Antibody Fv variants against an XkdX family protein

The target was an XkdX family protein from Bacillales, possibly a single domain of it: MAETLRQRLVRGYAYSIFVDGMRTFSGTNDSYHQEIKQYAAENFTVEQLDNALAKGWITQREYDDTVALRITDPEDPAIIQV

The starting Fv, with its heavy chain (HC) and light chain (LC) each numbered sequentially: VH: QVQLVQSGAEVKKPGASVKVSCKAFGYTSTRVINHWVRQAPGQGLEWVGWIFTYNGNTKYAQKFQGRVTMTRDTSISTAYMELSRLRSDDTAVYYCARPGEEHYAGVMAVWGQGTMVTVSS VL: DIQMTQSPSSVSASVGDRVTIACRASQDISNNLNWYQQRPGKAPQLLIYAADSLESGVPSRFSGSGSGTDFTLTINSLQPEDFATYYCQQGYDMRLTFGGGTKLEIK

Predicted structure:
């Protein structure tokens, strides 16, 4: 019940880009990019992010941006646990 | 200005091993795919493999499986390629290469200057 | 592994000519095709990535096209500095492969 329509879209995009490799950032409206990276940083493992890079699903910049969000949030992932 | 600088030329006898280094300068990320590519005299480019500098994961071309080992030392921003049981047809220039920020991992945007490895009796 | 076939293996042309180099993949690689230039005695340099994206700093006379299995590199007005060997390379598979190269010679 806590998830808005926009949050559901962001989650779907994040899975399609990082987990399934069925969508790219460049094929996704720019307005979602930061939220997708944030969702991936919070919800996917480092192994999943590394795989997305190695499989060629995301660019080096997209990967680095997402990993950087994990580094800035290691102390705070528990605040948003629902 | 991103730059890859490789170790100097090597002369080896058949059966020996060689280890080539590739030091990165100007990179903002320590988490990149580093490729190795070789070129025998008068021949084309041949992909040897890649290493992911963060976790050390590798993928090798099938023909080099069992003879090539790629490693890295993140503290000095350096990747290595070691080729064992050398034979004369391993004589080649060995390049390292990496994607830039705009690229997918399979794009070789930045190249080292190359390291000549000569294998002769 | 995905085999990459380039043609022709060599070509002679004059300054100002339009030159086209072909690359064919043994399977569908979508747009995961890169082009490199190698001048004699030098390391390769990236020209085009993702089939048709021009690398920063590369002259606009270079262009790429194609998708799937058939790709081309075009030089629209050949210059003396374009005398080099050109390679295609697929990035679709985790094991990368290069084409055999096309040597461009100036008449």
């Amino acid at each position: 019940m806590a998830e808005t329509l926009r949050q559901r879209l962001v989650r779907g995009y994040a899975y399609s880009i990082f987990v399934d490799g069925m969508r790219t950032f460049s094929g996704t409206n720019d307005s979602y990019h930061q939220e997708i990276k944030q969702y991936a940083a919070e919800n996917f493992t480092v192994e999943q992010l590394d795989n997305a890079l190695a499989k060629g699903w995301i660019t080096q910049r997209e990967y680095d941006d997402t990993v950087a969000l994990r580094i800035t949030d290691p102390e705070d992932p528990a605040i948003i646990q629902v | 200005q991103v730059q890859l600088v490789q170790s100097g030329a090597e002369v080896k006898k058949p059966g020996a091993s060689v280890k080539v280094s590739c030091k990165a300068f100007g990179y903002t990320s320590t988490r990149v795919i580093n490729h190795w590519v070789r070129q025998a005299p008068g021949q084309g480019l041949e992909w040897v493999g890649w290493i992911f500098t963060y976790n050390g994961n590798t993928k090798y071309a099938q023909k080099f499986q069992g003879r090539v080992t790629m490693t890295r030392d993140t503290s000095i921003s350096t990747a290595y390629m070691e080729l064992s049981r050398l034979r004369s047809d391993d004589t080649a220039v060995y390049y390292c290469a990496r994607p830039g920020e705009e690229h997918y991992a399979g794009v070789m945007a930045v190249w080292g200057q190359g390291t000549m490895v000569t294998v002769s009796s | 592994d995905i085999q990459m076939t380039q043609s022709p293996s060599s070509v002679s042309a004059s300054v100002g000519d339009r030159v086209t180099i072909a690359c064919r993949a043994s399977q569908d690689i979508s747009n995961n095709l890169n082009w490199y230039q190698q001048r004699p005695g030098k390391a390769p340099q990236l020209l085009i990535y993702a089939a048709d994206s021009l690398e920063s700093g590369v002259p606009s006379r270079f262009s790429g096209s194609g998708s799937g299995t058939d790709f081309t590199l075009t030089i629209n007005s050949l210059q003396p500095e374009d005398f080099a060997t050109y390679y295609c390379q697929q990035g679709y598979d985790m094991r990368l492969t290069f084409g055999g190269g096309t040597k461009l010679e100036i008449k």

All structures and effects on binding were computed with a model, and none was measured.

The first mutant, HC N55->L, replaced a CDR-H2 asparagine that hydrogen-bonded to target D50. It was predicted to bind more weakly than the starting design. The model could not place it reliably, but leucine's inability to hydrogen-bond to a carboxylate was a plausible cause.

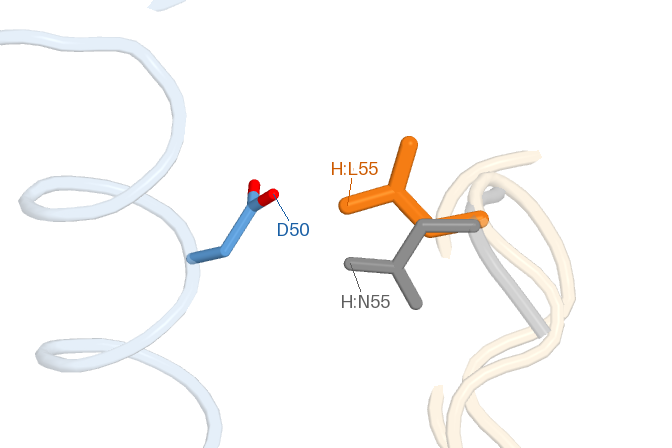
HC N55->L beside target D50, with the old side chain in gray, the new one in orange and target residues in blue. The close-ups each come from a single predicted structure, whose polar contacts are dashed; a bond that most other predictions lack is treated as absent in the text.

HC R31->V + HC E102->Y changed two charged residues. In CDR-H1, R31 lay against target Y63 and V67 and hydrogen-bonded to Y63 and, through its backbone, Q60. In CDR-H3, E102 formed a salt bridge with target R61. The pair was predicted to impair binding severely, and its pose was uncertain. Losing either the arginine's reach or the glutamate's charge could have been responsible.

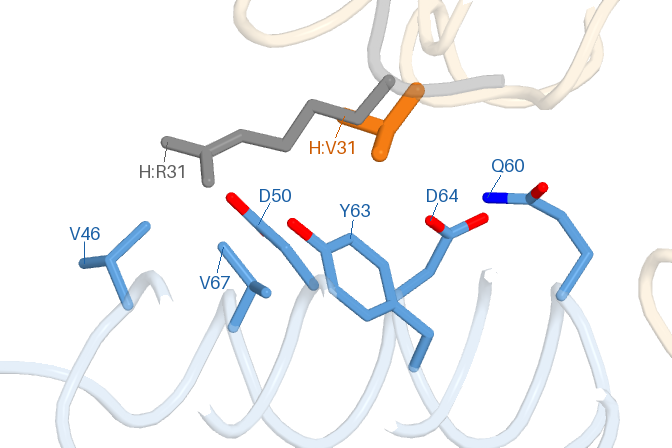
HC R31->V with target Q60, Y63, D64 and V67.

HC F52->L altered a CDR-H2 ring that rested on target D50, L53 and Y63. Predicted binding was far weaker. No dependable structure emerged, but the result suggested that a smaller, branched hydrophobe could not cover this patch as the flat ring did.

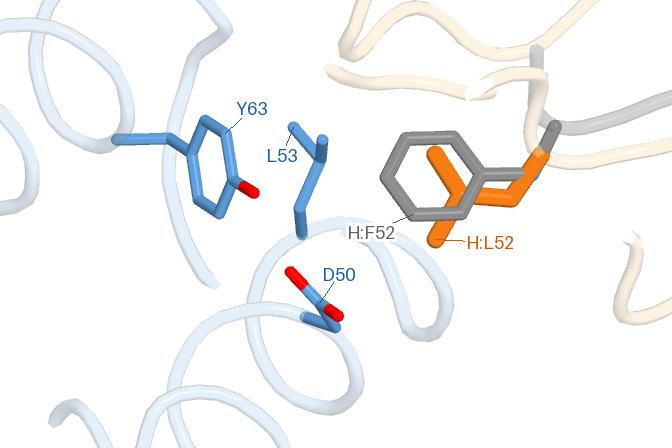
HC F52->L with target D50, L53 and Y63.

HC R31->P changed only the arginine that contacted target Q60, Y63 and V67. It was predicted to be strongly deleterious, with the binding geometry unresolved. Proline both removes the long polar side chain and constrains the backbone, and either effect may have mattered.

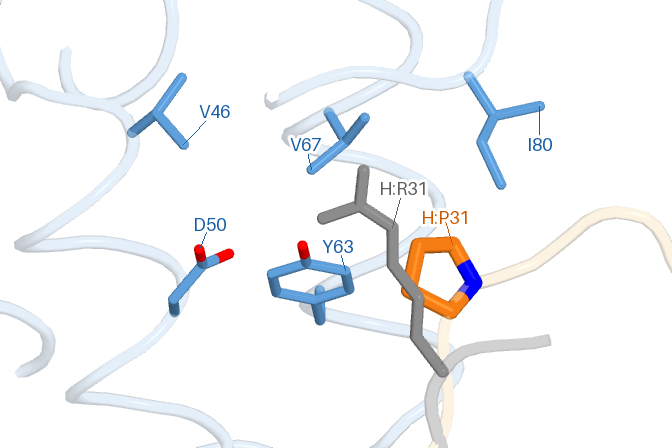
HC R31->P near target D50, Y63 and V67.

HC N55->Y + LC M94->Q replaced the hydrogen-bond partner of target D50 and a CDR-L3 methionine that touched target K55. This mutant was predicted to bind more weakly, leaving the starting design as the running best. With no trustworthy pose, added bulk at one site could not be distinguished from lost hydrophobic contact at the other.

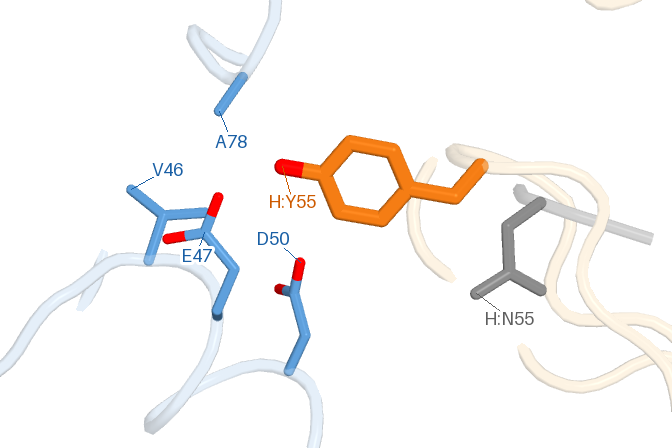
HC N55->Y with target V46, E47, D50 and A78.

HC T28->I + HC W50->Y changed a CDR-H1 threonine with no persistent target contact and a CDR-H2 tryptophan that leaned on target A54. The mutant was predicted to bind much more tightly and became the running best, carrying both substitutions forward. HC I28 had no stable contact either, and HC Y50 only grazed target A54. The contacts did not explain the gain, and neither substitution could be credited alone.

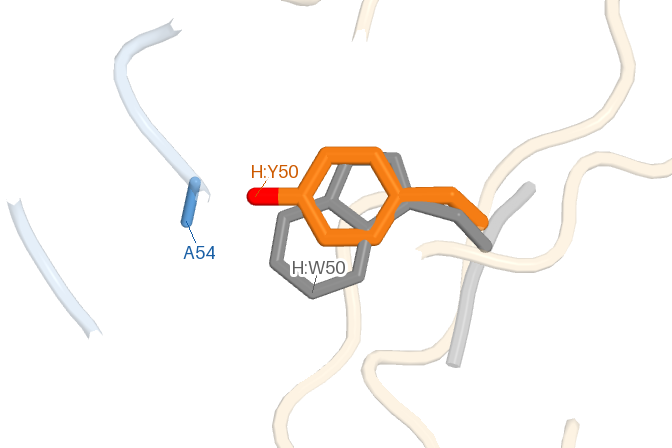
HC W50->Y beside target A54.

Next came HC E101->K + LC M94->L. HC E101, in CDR-H3, held target R61 by a backbone hydrogen bond, packing and a salt bridge, but sat near the like-charged target D64. LC M94 touched target K55. The combination was predicted to impair binding greatly. The lysine kept the backbone bond and paired with target D64, the leucine shifted to target A54, and HC E102 gained packing against target R61. The cost may have come from lost side-chain contact between HC 101 and target R61, or from the LC change.

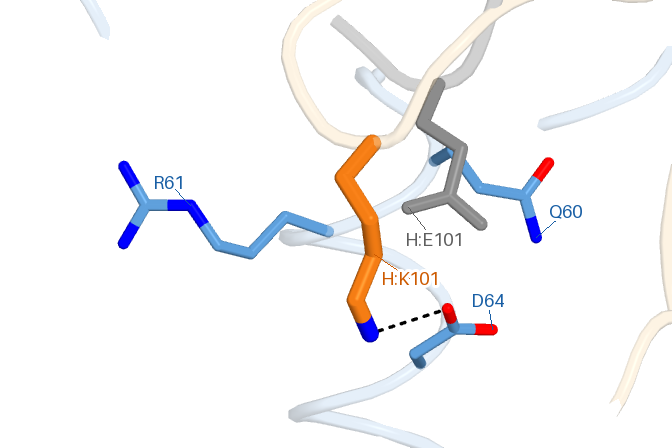
HC E101->K with target Q60, R61 and D64.

HC H103->K replaced a CDR-H3 histidine whose backbone hydrogen-bonded to that of target Q60. It was predicted to bind far more weakly. The bond survived, so the contacts offered no explanation, although the ring may have helped shape the loop.

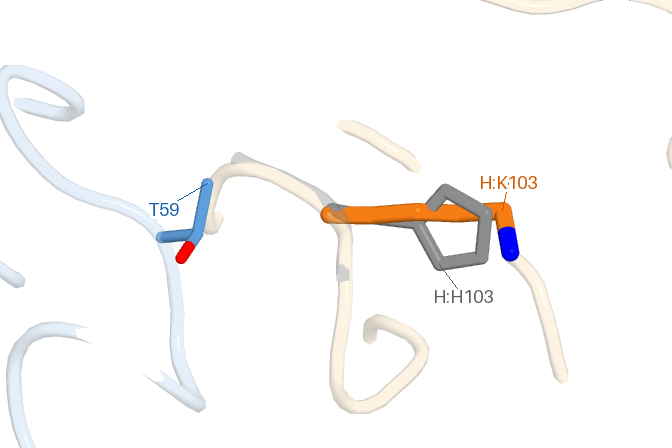
HC H103->K beside target T59.

HC F52->L + HC Y54->H changed two CDR-H2 aromatics, the first lying on target D50, L53 and Y63 and the second on D50. The pair was predicted to be strongly deleterious and could not be placed with confidence. This agreed with the result for HC F52->L alone and left the histidine's effect unknown.

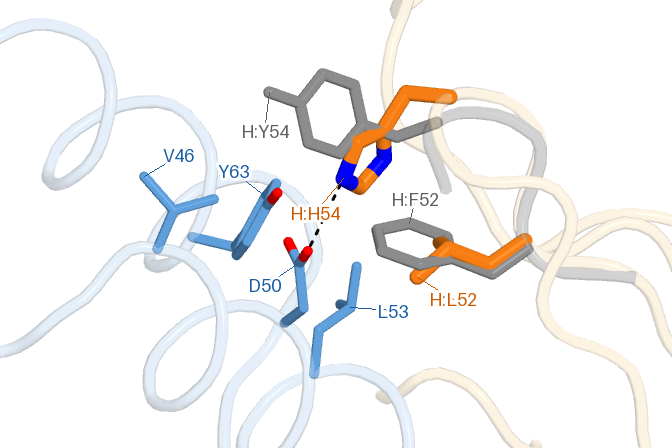
HC F52->L + HC Y54->H with target V46, D50, L53 and Y63.

In HC N55->K + HC Y104->L, the asparagine had bonded to target D50, and the CDR-H3 tyrosine had covered the target loop of G56, W57, I58 and T59. Binding was predicted to weaken. The lysine formed salt bridges with target E47 and D50, but the leucine reached only I58 and T59. Packing was also lost between HC R31 and target V67, and between HC F52 and target Y63. The reduced packing probably outweighed the new charge pairs.

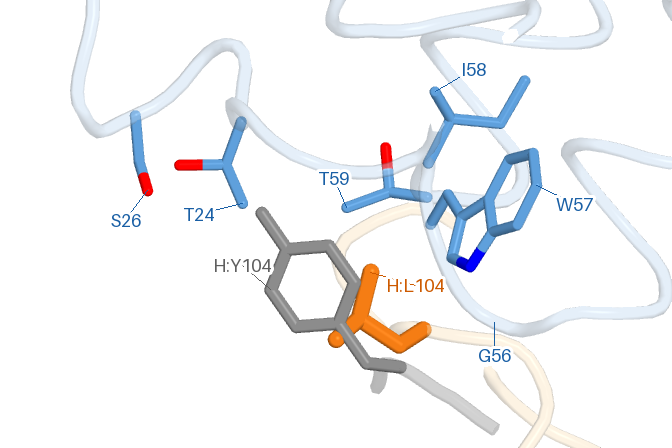
HC Y104->L with target G56, W57, I58 and T59.

HC I33->L + HC P99->S altered a CDR-H1 contact with target A54 and a CDR-H3 proline that brushed target Q60. The pair was predicted to be roughly neutral and was not kept. Both new residues made the same contacts as the old, suggesting some tolerance. Elsewhere, HC G26 and Y27 engaged target I79, Q81 and V82, while HC R31 lost its hydrogen bond to target Y63.

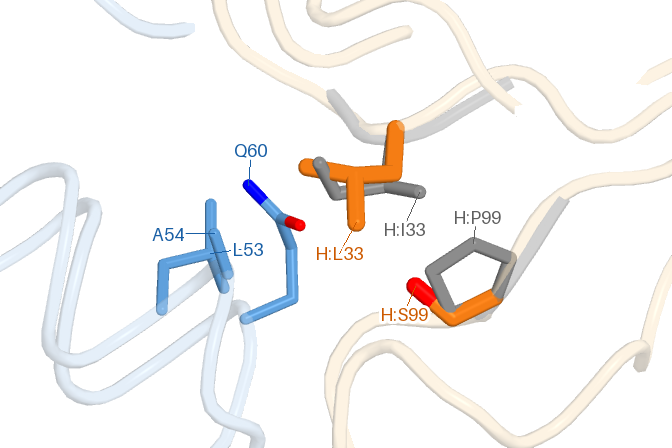
HC I33->L + HC P99->S with target L53, A54 and Q60, the old binder overlaid on the new pose.

LC R95->P replaced a CDR-L3 arginine that had no lasting contact with the target. It was predicted to improve binding and joined the running best. The proline also stayed out of contact, but CDR-H1 engaged the target's C-terminal segment: HC G26 and I28 made backbone hydrogen bonds with target V82 and I80, respectively, and HC Y27 met target I79. HC R31 lost its bond to target Y63, and LC M94 left target K55. The benefit was presumably indirect, perhaps through a stiffer CDR-L3 adjusting how the Fv sat.

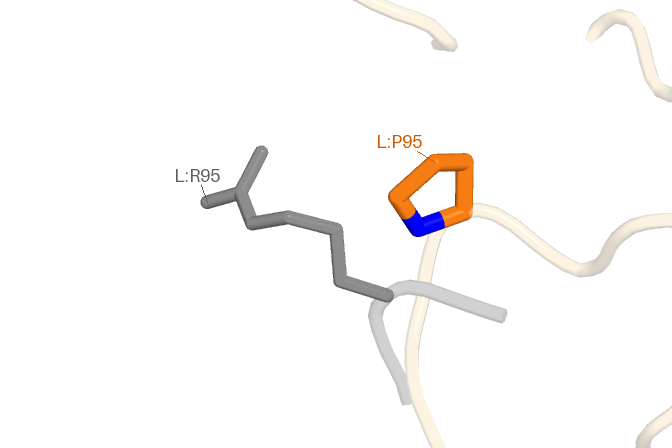
LC R95->P, with no target residue near enough to be shown.

HC Y54->N replaced a tyrosine that now lay against target D76 and hydrogen-bonded to it. The mutant was predicted to bind much more weakly. Its pose was unreliable, but asparagine was plausibly too short to reach that aspartate.

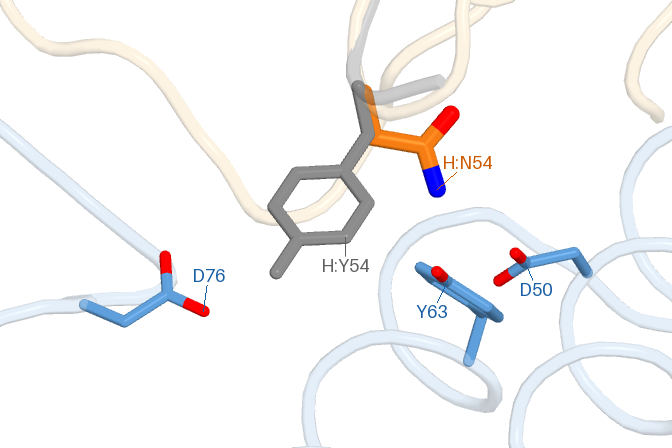
HC Y54->N overlaid on the earlier design's pose, with target D50, Y63 and D76.

HC I28->M changed the isoleucine that nestled against target I80 and V82 and paired with the I80 backbone. It was predicted to be deleterious. Methionine held no steady contact, and HC G26, Y27 and T30 lost their links to target V82, I79 and A78, although HC R31 regained its bond to target Y63. Beta-branched residues favor extended backbones, so isoleucine may have supported the strand-like pairing while supplying hydrophobic contact.

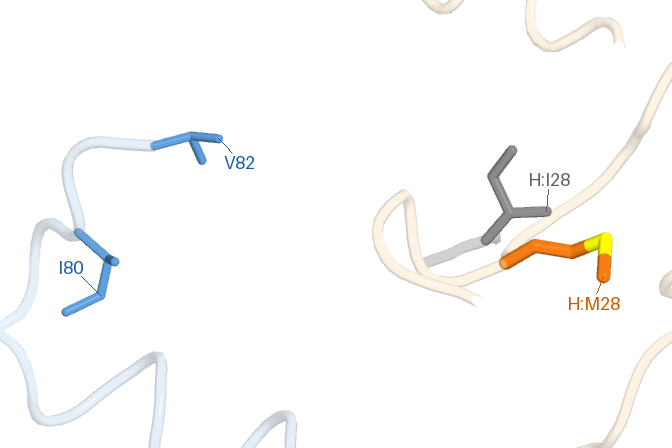
HC I28->M with target I80 and V82.

HC E101->R reversed the charge of the glutamate that engaged target R61 through its backbone, packing and a salt bridge. The substitution was predicted to be beneficial and was carried forward. Arginine kept the backbone bond, lay against target R61 and I79, and formed a salt bridge with target D64. HC S29 traded a hydrogen bond with target Q60 for packing. The new salt bridge and wider contact apparently outweighed repulsion from target R61. The earlier lysine had reached D64 without this packing, though its accompanying LC substitution clouded the comparison.

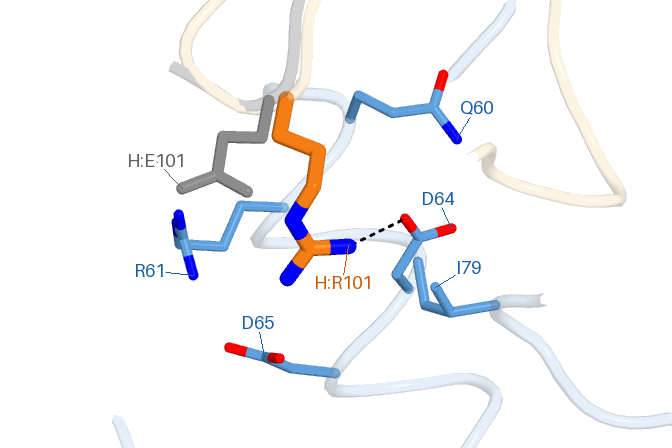
HC E101->R with target R61, D64 and I79.

HC S29->T + HC Y54->N changed a CDR-H1 serine that touched target Q60 and hydrogen-bonded to target D64, along with the tyrosine bonded to target D76. The pair was predicted to impair binding. Threonine lost the D64 bond and only skimmed Q60, while asparagine bonded to target D50 instead. HC R31 gained contacts with target Y63 and A78, but HC G26, Y27 and I28 lost interactions with the C-terminal segment. Losing the D76 bond may have loosened that segment, though the threonine could also have contributed.

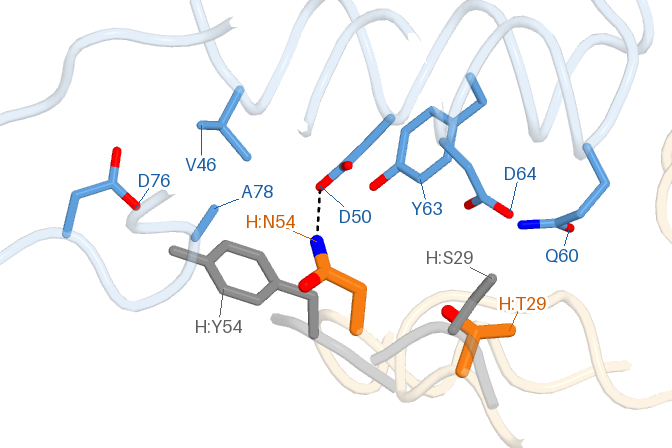
HC S29->T + HC Y54->N with target D50, Q60, D64 and D76.

The best design overall carried HC T28->I + HC W50->Y + HC E101->R + LC R95->P and was predicted to bind far more tightly than the start, with a confidently modelled interface.

Its sequence was: VH: QVQLVQSGAEVKKPGASVKVSCKAFGYISTRVINHWVRQAPGQGLEWVGYIFTYNGNTKYAQKFQGRVTMTRDTSISTAYMELSRLRSDDTAVYYCARPGREHYAGVMAVWGQGTMVTVSS VL: DIQMTQSPSSVSASVGDRVTIACRASQDISNNLNWYQQRPGKAPQLLIYAADSLESGVPSRFSGSGSGTDFTLTINSLQPEDFATYYCQQGYDMPLTFGGGTKLEIK

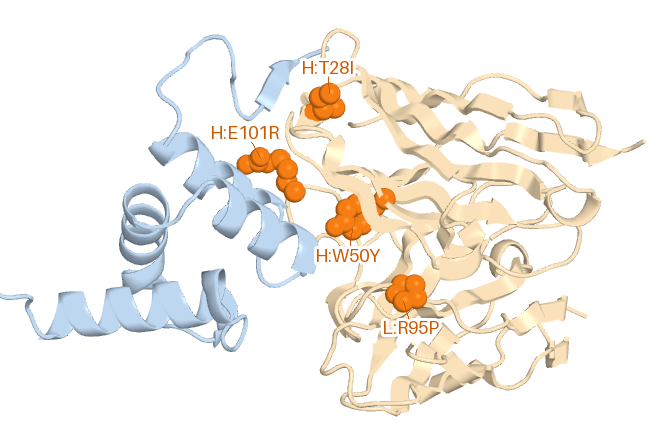
The whole final complex, with the target in pale blue, the binder in pale orange and side chains that differ from the start as orange spheres.

The predictions favored an interface carried by the HC loops. On the target's helices, they preferred an aromatic ring at HC 52 against D50, L53 and Y63, arginine at HC 31 along Y63 and V67, and arginine at HC 101 lying on R61 while pairing with D64. The best design also kept a small hydroxyl at HC 29 for target D64, an acid at HC 102 for target R61 and a broad ring at HC 104 over target G56 to T59, though these positions were changed only in double mutants.

Toward the target's C terminus, the predictions favored backbone pairing of HC G26, I28 and T30 with target V82, I80 and A78, a beta-branched hydrophobe at HC 28, and tyrosine at HC 54 to reach target D76. Proline at LC 95 appeared to help indirectly. They argued against shrinking the rings at HC 52 or 54, shortening HC R31, and placing methionine at HC 28, leucine at HC 55 or lysine at HC 103. Mutants that gained a salt bridge while giving up packing were predicted to bind more weakly.